Engineer: The site's most distinctive residue is a phenylalanine in a target loop, nestled among the helices of a 67-residue minibinder. The target is a DUF6438 domain-containing protein from Hymenobacter, possibly just one domain of it.

Target: MSLLNSCSTARPDATTANATSNATPAVVTAQLTAVQQTAEPVLLFEKTPCFGPCPVYKATIYADGRVQYEGEQNVPLIGKHALRLPADTVTYIRRQAESMGFGSLRSAYSQNVTDLPSTYLTLRQPDGSLKEVRVEGGAPAELEKLLAYIHRHIKQIAVAKN

Starting binder: QTPKELAQLRRETHGEPTYQEFVQLKKAYEKVRDQNRKNKYLPGAKPSKKIERLLKKLLKKFEKFAQ

Co-folded model of the target and the binder:
């Protein structure tokens, strides 16, 4: 299951909490929304294989800095690990994305150079929805800088854990 | 050198069928991955997760061809 699919499927926490017959629909909806907001990631980051020895990993990142990391190939840390970024680093990433208008970017940027890795960045938007952008090349410079920043910080905590 | 020029040179030095296999698998992987993200609450998308994982596993085997 992808990182986007892991947040509630064994299977949503709400299924075990939804036993009371006295809850009104509005109350149940608010409880599920609150649990979803506190348990849901704000940033998903994935680097995919290339035609060559590229880093391959996934990271699911929460507003408080928790990172669920899975290193797959050509990374300093292999396997599934719970890591932590400073919460203000996560806040900084989200602010940079908002300031560049991430929610209005294209869903994909490619220059028909297909032997390169793709980087996927998914961010929780102010309205609560998820926006994903795939970058293989040709993205706005500020997005390329943000991707490099995220990768660098994930690599730093992965190196520190190794 | 631009990324396009380097990609062209790599294709010419590593054999076109192997490179074309990678390109095809990558496009298939990206399509299936995108569908899985859009359809995670719709019926009928069940086998796509297995296919996504398989395609990614196959793509990882190409790491050695940059040498």
């Amino acid at each position: 299951m992808s990182l986007l699919n892991s947040c509630s499927t064994a299977r949503p926490d709400a299924t075990t909490a939804n036993a009371t017959s006295n809850a009104t629909p509005a109350v149940v909806t608010a409880q599920l929304t609150a649990v979803q907001q506190t348990a849901e990631p704000v940033l998903l980051f994935e680097k995919t294989p290339c035609f060559g020895p590229c880093p391959v990993y996934k990271a699911t990142i929460y507003a408080d800095g928790r990172v669920q990391y899975e290193g797959e190939q050509n990374v300093p840390l292999i396997g599934k690990h719970a890591l932590r970024l400073p919460a203000d680093t996560v806040t900084y990433i989200r602010r940079q994305a908002e300031s560049m208008g991430f929610g209005s970017l294209r869903s994909a940027y490619s220059q028909n150079v297909t032997d390169l890795p793709s980087t996927y960045l998914t961010l929780r938007q102010p309205d609560g929805s998820l926006k994903e952008v795939r970058v293989e090349g040709g993205a706005p410079a500020e997005l390329e800088k943000l991707l490099a920043y995220i990768h660098r910080h994930i690599k730093q905590i992965a190196v520190a854990k190794n | 050198q631009t990324p396009k020029e380097l990609a062209q040179l790599r294709r010419e030095t590593h054999g076109e069928p192997t490179y074309q296999e990678f390109v095809q698998l990558k496009k298939a992987y990206e399509k299936v991955r995108d569908q899985n993200r859009k359809n995670k609450y719709l019926p009928g998308a069940k086998p796509s997760k297995k296919i996504e994982r398989l395609l990614k596993k196959l793509l990882k085997k190409f790491e050695k061809f940059a040498q």

Analyst: That is target F51, and beside it lies a sheet carrying the acidic E46 and E132. All structures here are predictions, and every verdict on binding is computed from their interfaces, not measured.

Engineer: The first candidate is Q8E + P17K, in binder helices 1 and 2. Neither original residue holds a steady contact with the target.

Analyst: This is expected to help, and it becomes the reference. The new residues make no steady contact either, but the pose shifts. Binder Y41 reaches target L130 and binder K56 pairs with target E70, while binder E30 loses target S118 and R134. The benefit is probably indirect.

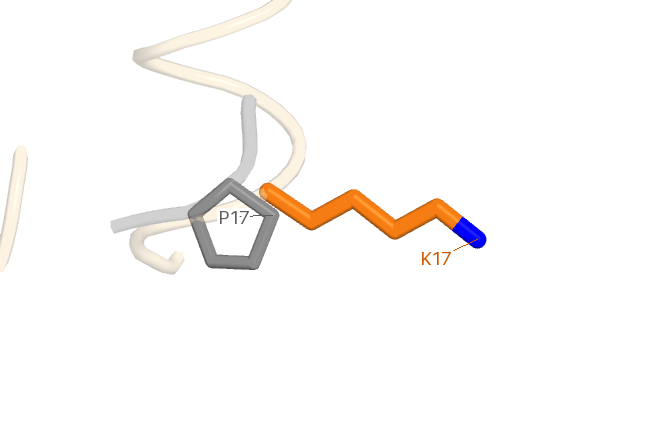
P17K, with no target residue near enough to draw; close-ups show old side chains gray, new ones orange and target residues blue. These views use one predicted model apiece and draw its polar contacts as dashes; the description keeps to bonds found in a majority of the models.

Engineer: What about Y41L + F65V? Y41, in helix 2, rests on target L44 and L130. F65, in helix 3, lies against target F51 and has a backbone hydrogen bond to G52.

Analyst: It is far inferior by the score. L41 loses its hold, and V65 keeps F51 but drops the backbone bond. Both sites may need the reach of an aromatic ring.

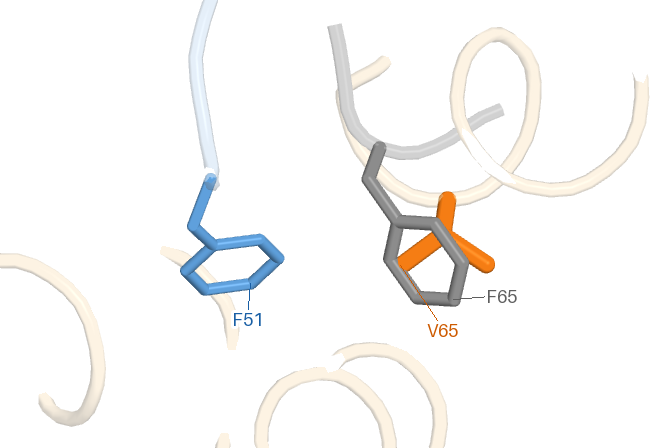
F65V beside target F51.

Engineer: Take K26R + Y29Q + E30L + Y41Q, all in helix 2. K26 bonds to the target backbone at T114 and L116 and pairs with E136, which E30 also sits near. Y29 hydrogen-bonds to target E46, and Y41 covers L44 and L130.

Analyst: The set is predicted to impair binding severely. No reliable pose emerges, so I cannot read new contacts or single out a mutation.

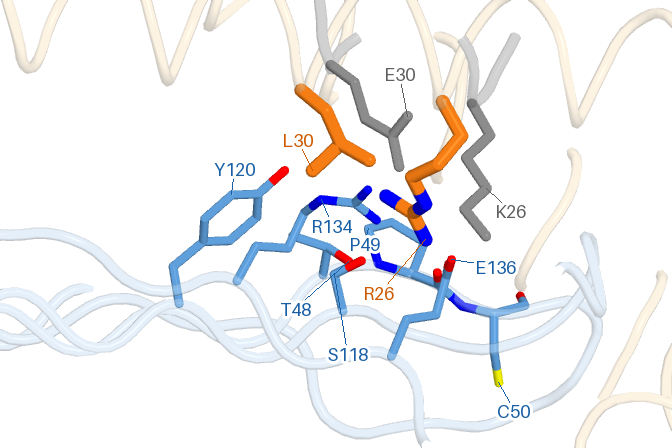
K26R and E30L overlaid on the reference pose, near target S118, R134 and E136.

Engineer: And K26D + R33Y + E63H + F65Y? K26 holds the target's T114 loop, while R33, in helix 2, lies on Y120 and forms salt bridges with E46 and E132. E63 touches target Q73, and F65 touches F51.

Analyst: This is expected to hurt badly. H63 and Y65 keep their partners, but D26 only grazes the loop, and Y33 hydrogen-bonds to E46 without the salt bridges. Removing positive charges from an acidic surface is the likely cost.

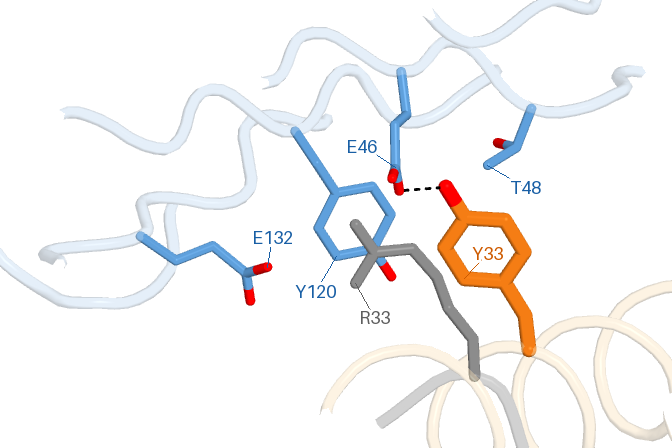
R33Y among target E46, T48, Y120 and E132.

Engineer: Next is H14I + R33M. H14, in helix 1, touches target F51, and R33 bridges E46 and E132.

Analyst: By the score it is much inferior. I14 still meets F51, and M33 lies against E46, T48 and Y120. The salt bridges vanish, as does binder Y29's bond to E46, suggesting that bulk cannot replace charge here.

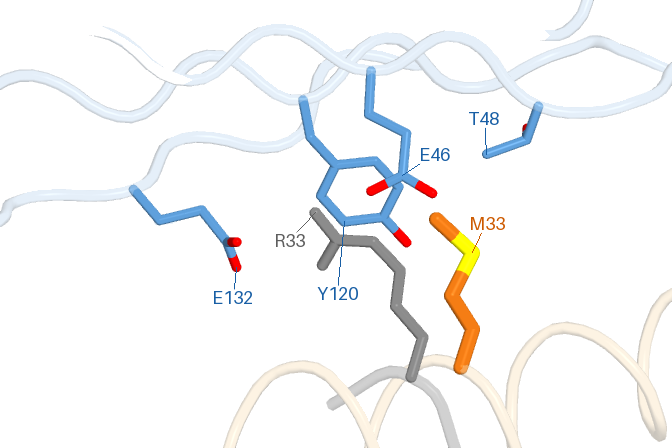
R33M with target E46, T48, Y120 and E132.

Engineer: How does A7K + E30Q + K56A + A66S fare? A7 brushes target V113 and D115, and A66 brushes the G52 loop. E30 is near target E136, and K56 pairs with E70 and E72.

Analyst: Predicted binding is about unchanged, so the reference stays. K7 meets D115, Q30 and S66 touch only lightly, and A56 loses its salt bridges, as binder R10 does with D115. Those bridges may be dispensable, or easing the repulsion at position 30 may offset their loss.

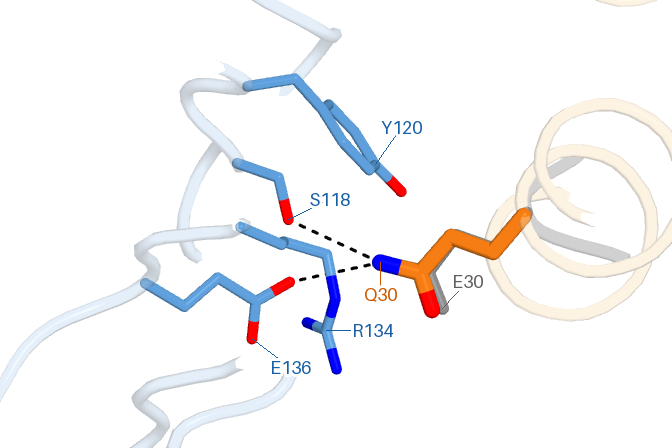
E30Q near target S118, Y120, R134 and E136.

Engineer: Consider K4W + Y19L + R33W + D34I. K4 skims target V113, and Y19 contacts F51, T114 and D115. R33 bridges E46 and E132, and D34 sits near that same E132.

Analyst: A large loss of binding is predicted. W4 gains target Q111 and V113, but L19 keeps only F51, W33 forms no salt bridges, and I34 has no steady partner. The added hydrophobic bulk apparently cannot repay the lost polar contacts.

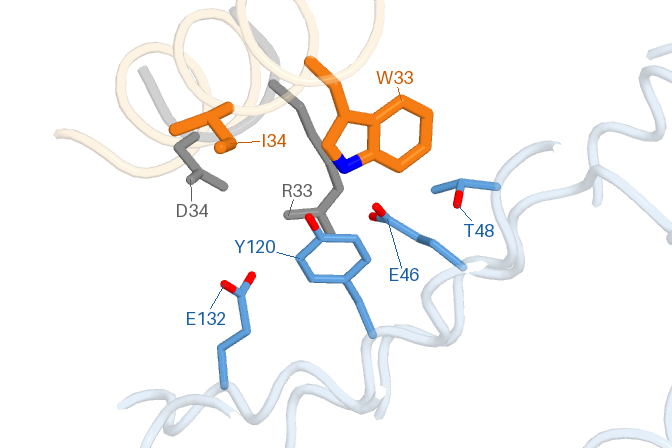
R33W and D34I with target E46, T48, Y120 and E132.

Engineer: Then H14Y + R37M + S48N + R53K? H14 touches target F51, and R37 pairs with E132. S48, in a binder loop, and R53, in helix 3, have no steady partners.

Analyst: It is superior by the score and becomes the reference. Y14 stays on F51, M37 gives up the salt bridge and grazes target L44, T122 and E132, and N48 and K53 remain unengaged. The larger ring may suit F51, but the contacts don't establish which mutation helps.

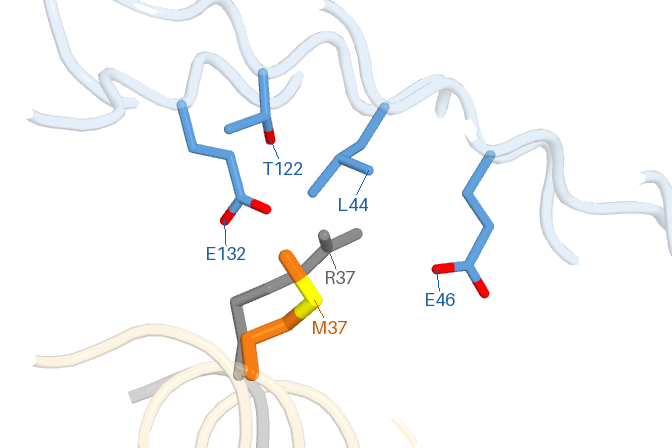
R37M near target L44, E46, T122 and E132.

Engineer: What of L6A + E63K? L6 lightly touches target D115, and E63 rests against Q73.

Analyst: This is expected to make little difference and is not kept. A6 loses contact, K63 still meets Q73, and binder Y19 gains a hydrogen bond to D115. Since Q73 is neutral, it may accept either charge.

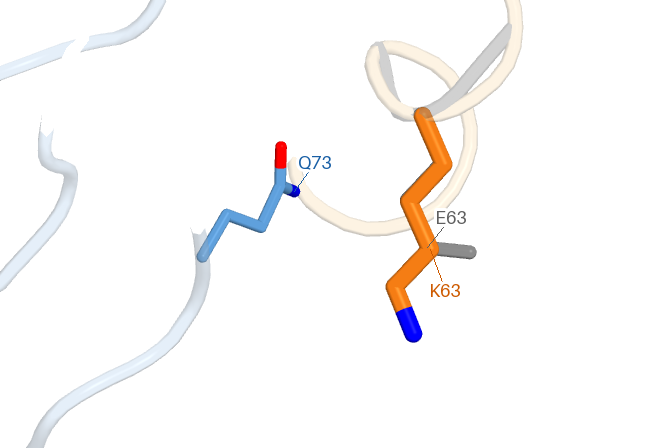
E63K beside target Q73.

Engineer: Now E30Y + Y41D. In this reference, E30 again pairs with target R134, still close to E136. Y41 covers target L44 and L130.

Analyst: The pair is predicted to impair binding sharply. Y30 trades its salt bridge for hydrogen bonds to T48 and S118 and contact with Y120, while D41 hardly reaches L130. A short, charged side chain probably suits that leucine patch poorly, though Y30 may share the blame.

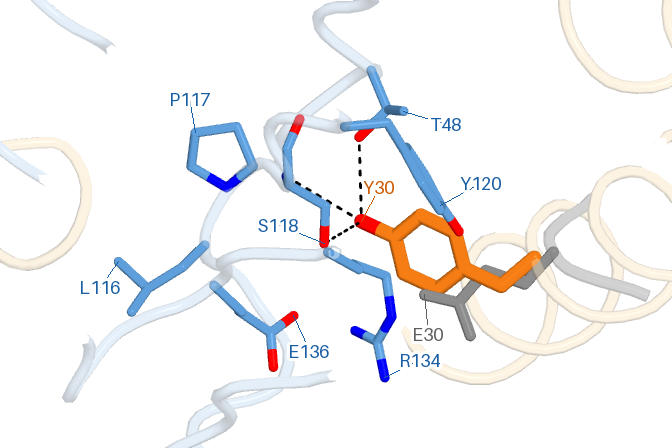
E30Y among target T48, S118, Y120 and R134.

Engineer: How about L6V + Y14H + F22M + R33I? L6 brushes target D115, and Y14 touches F51. F22, in helix 2, spans target C50, F51 and D115, while R33 bridges E46 and E132.

Analyst: That is expected to hurt greatly. V6 changes little, but the pose shifts, H14 and binder F65 leave F51, M22 keeps only F51, and I33 lacks salt bridges. Both the aromatic cluster and the charge pairing seem weakened.

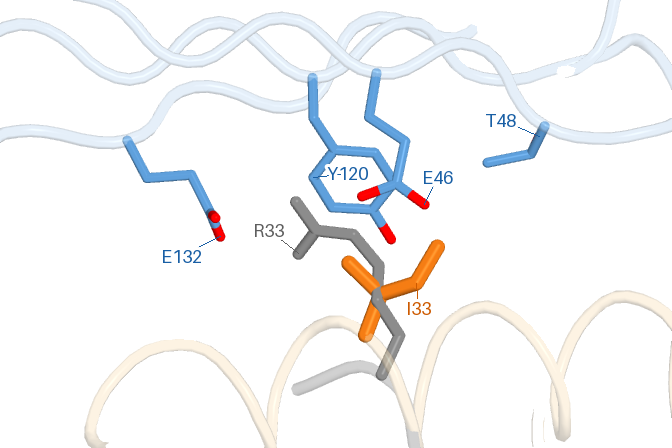
R33I with target E46, T48, Y120 and E132.

Engineer: And K38R + E63K? K38, in helix 2, has no steady partner, and E63 touches target Q73.

Analyst: The score is about level, leaving the reference in place. R38 stays unengaged and K63 keeps Q73, again suggesting that charge at position 63 matters little.

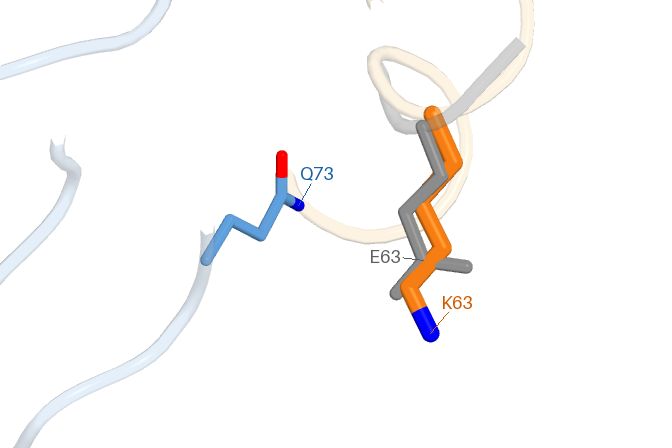
E63K against target Q73.

Engineer: Take F22K + R33K + M37L + E63Q. F22 spans target C50, F51 and D115, and R33 bridges E46 and E132. M37 grazes the sheet, and E63 meets target Q73.

Analyst: It comes out far inferior by the score, with no dependable pose. A charge in the aromatic cluster could be costly, and lysine may not bridge as arginine does, but neither effect is isolated.

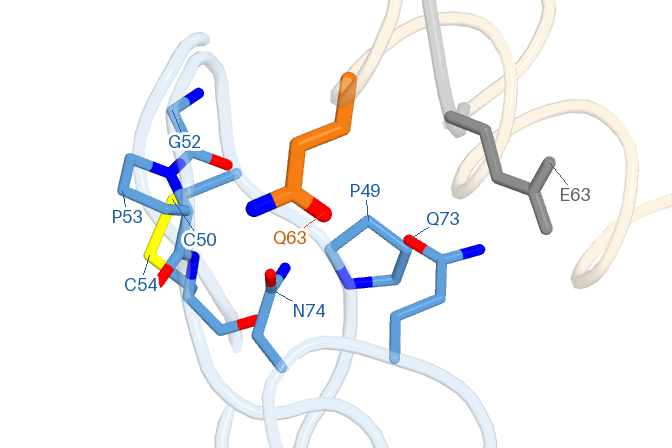
E63Q overlaid on the reference pose, near target P53, Q73 and N74.

Engineer: What happens with R10L + Y29F + R33L + F65L? R10, in helix 1, bonds to the backbone of target F51 and pairs with D115. Y29 and R33 both hold target E46, and F65 lies against F51.

Analyst: Binding is predicted to be heavily impaired, and the binder's placement is uncertain. Plausibly too much polar anchoring disappears, since leucine and phenylalanine side chains cannot donate those hydrogen bonds.

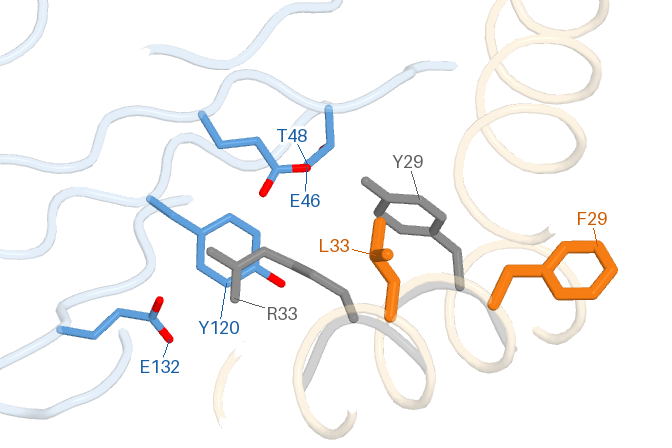
R33L and Y29F overlaid on the reference pose, near target E46, T48, Y120 and E132.

Engineer: Next, K26H + D34M. K26 holds target T114, L116 and E136, and D34 sits near the like-charged E132.

Analyst: This is expected to hurt, though less drastically. H26 only skims its former partners, and M34 makes no steady contact. Histidine, shorter and mostly neutral, probably cannot replace lysine's amine.

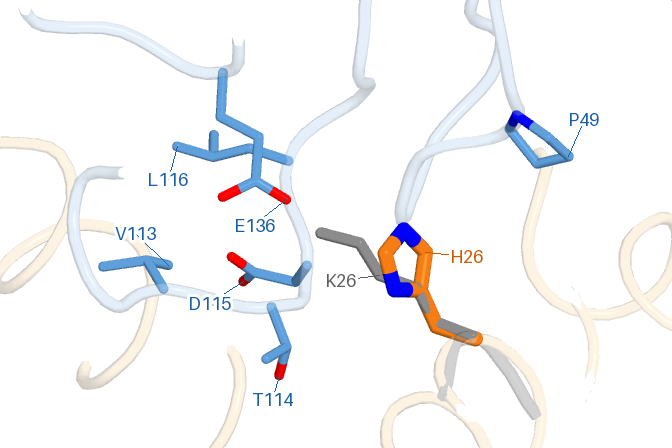
K26H near target T114, L116 and E136.

Engineer: And F22N + E30F + M37K + F65I? F22 and F65 flank target F51, E30 pairs with R134, and M37 grazes E132.

Analyst: The candidate is markedly inferior by the score. F30 lies against the sheet without its salt bridge, and K37 pairs with E132. However, N22 loses C50 and D115, I65 loses the G52 bond, and binder R10 leaves F51. Disruption around F51 likely outweighs the additions.

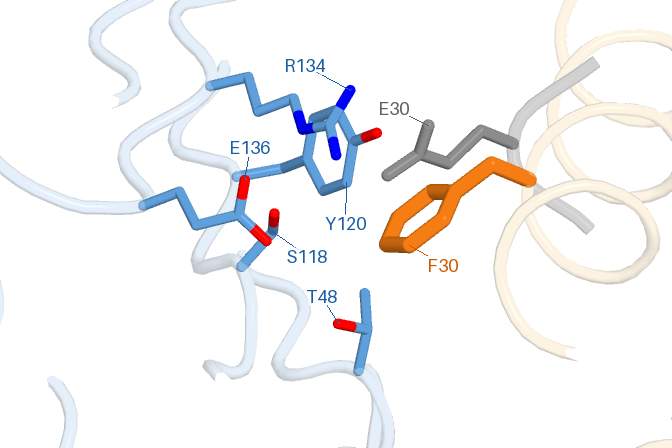
E30F among target T48, S118, Y120, R134 and E136.

Engineer: Which design is best overall?

Analyst: The reference carrying Q8E + P17K + H14Y + R37M + S48N + R53K. It is far superior to the start by the score, with a confidently predicted interface.

Its sequence: QTPKELAELRRETYGEKTYQEFVQLKKAYEKVRDQNMKNKYLPGAKPNKKIEKLLKKLLKKFEKFAQ

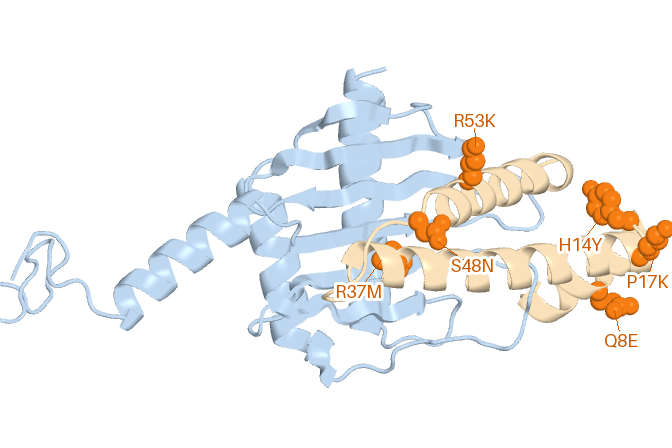
The whole final complex, with the target pale blue, the binder pale orange and side chains that differ from the start as orange spheres.

Engineer: So what does this target want from a binder?

Analyst: The predictions favor surrounding target F51 with aromatic rings at binder positions 14, 19, 22 and 65, supported by R10. They favor lysine at 26 for the T114 loop and E136, arginine at 33 for E46 and E132, and tyrosines at 29 for E46 and at 41 for the leucine patch. Binder positions 6, 38, 56 and 63 appear tolerant, and 37 seems not to need its salt bridge.

Since the mutations come in groups, each assignment is an inference. Still, the predictions argue against shrinking those rings, removing the positive charge at 26 or 33, or expecting extra bulk on the sheet to make up for either.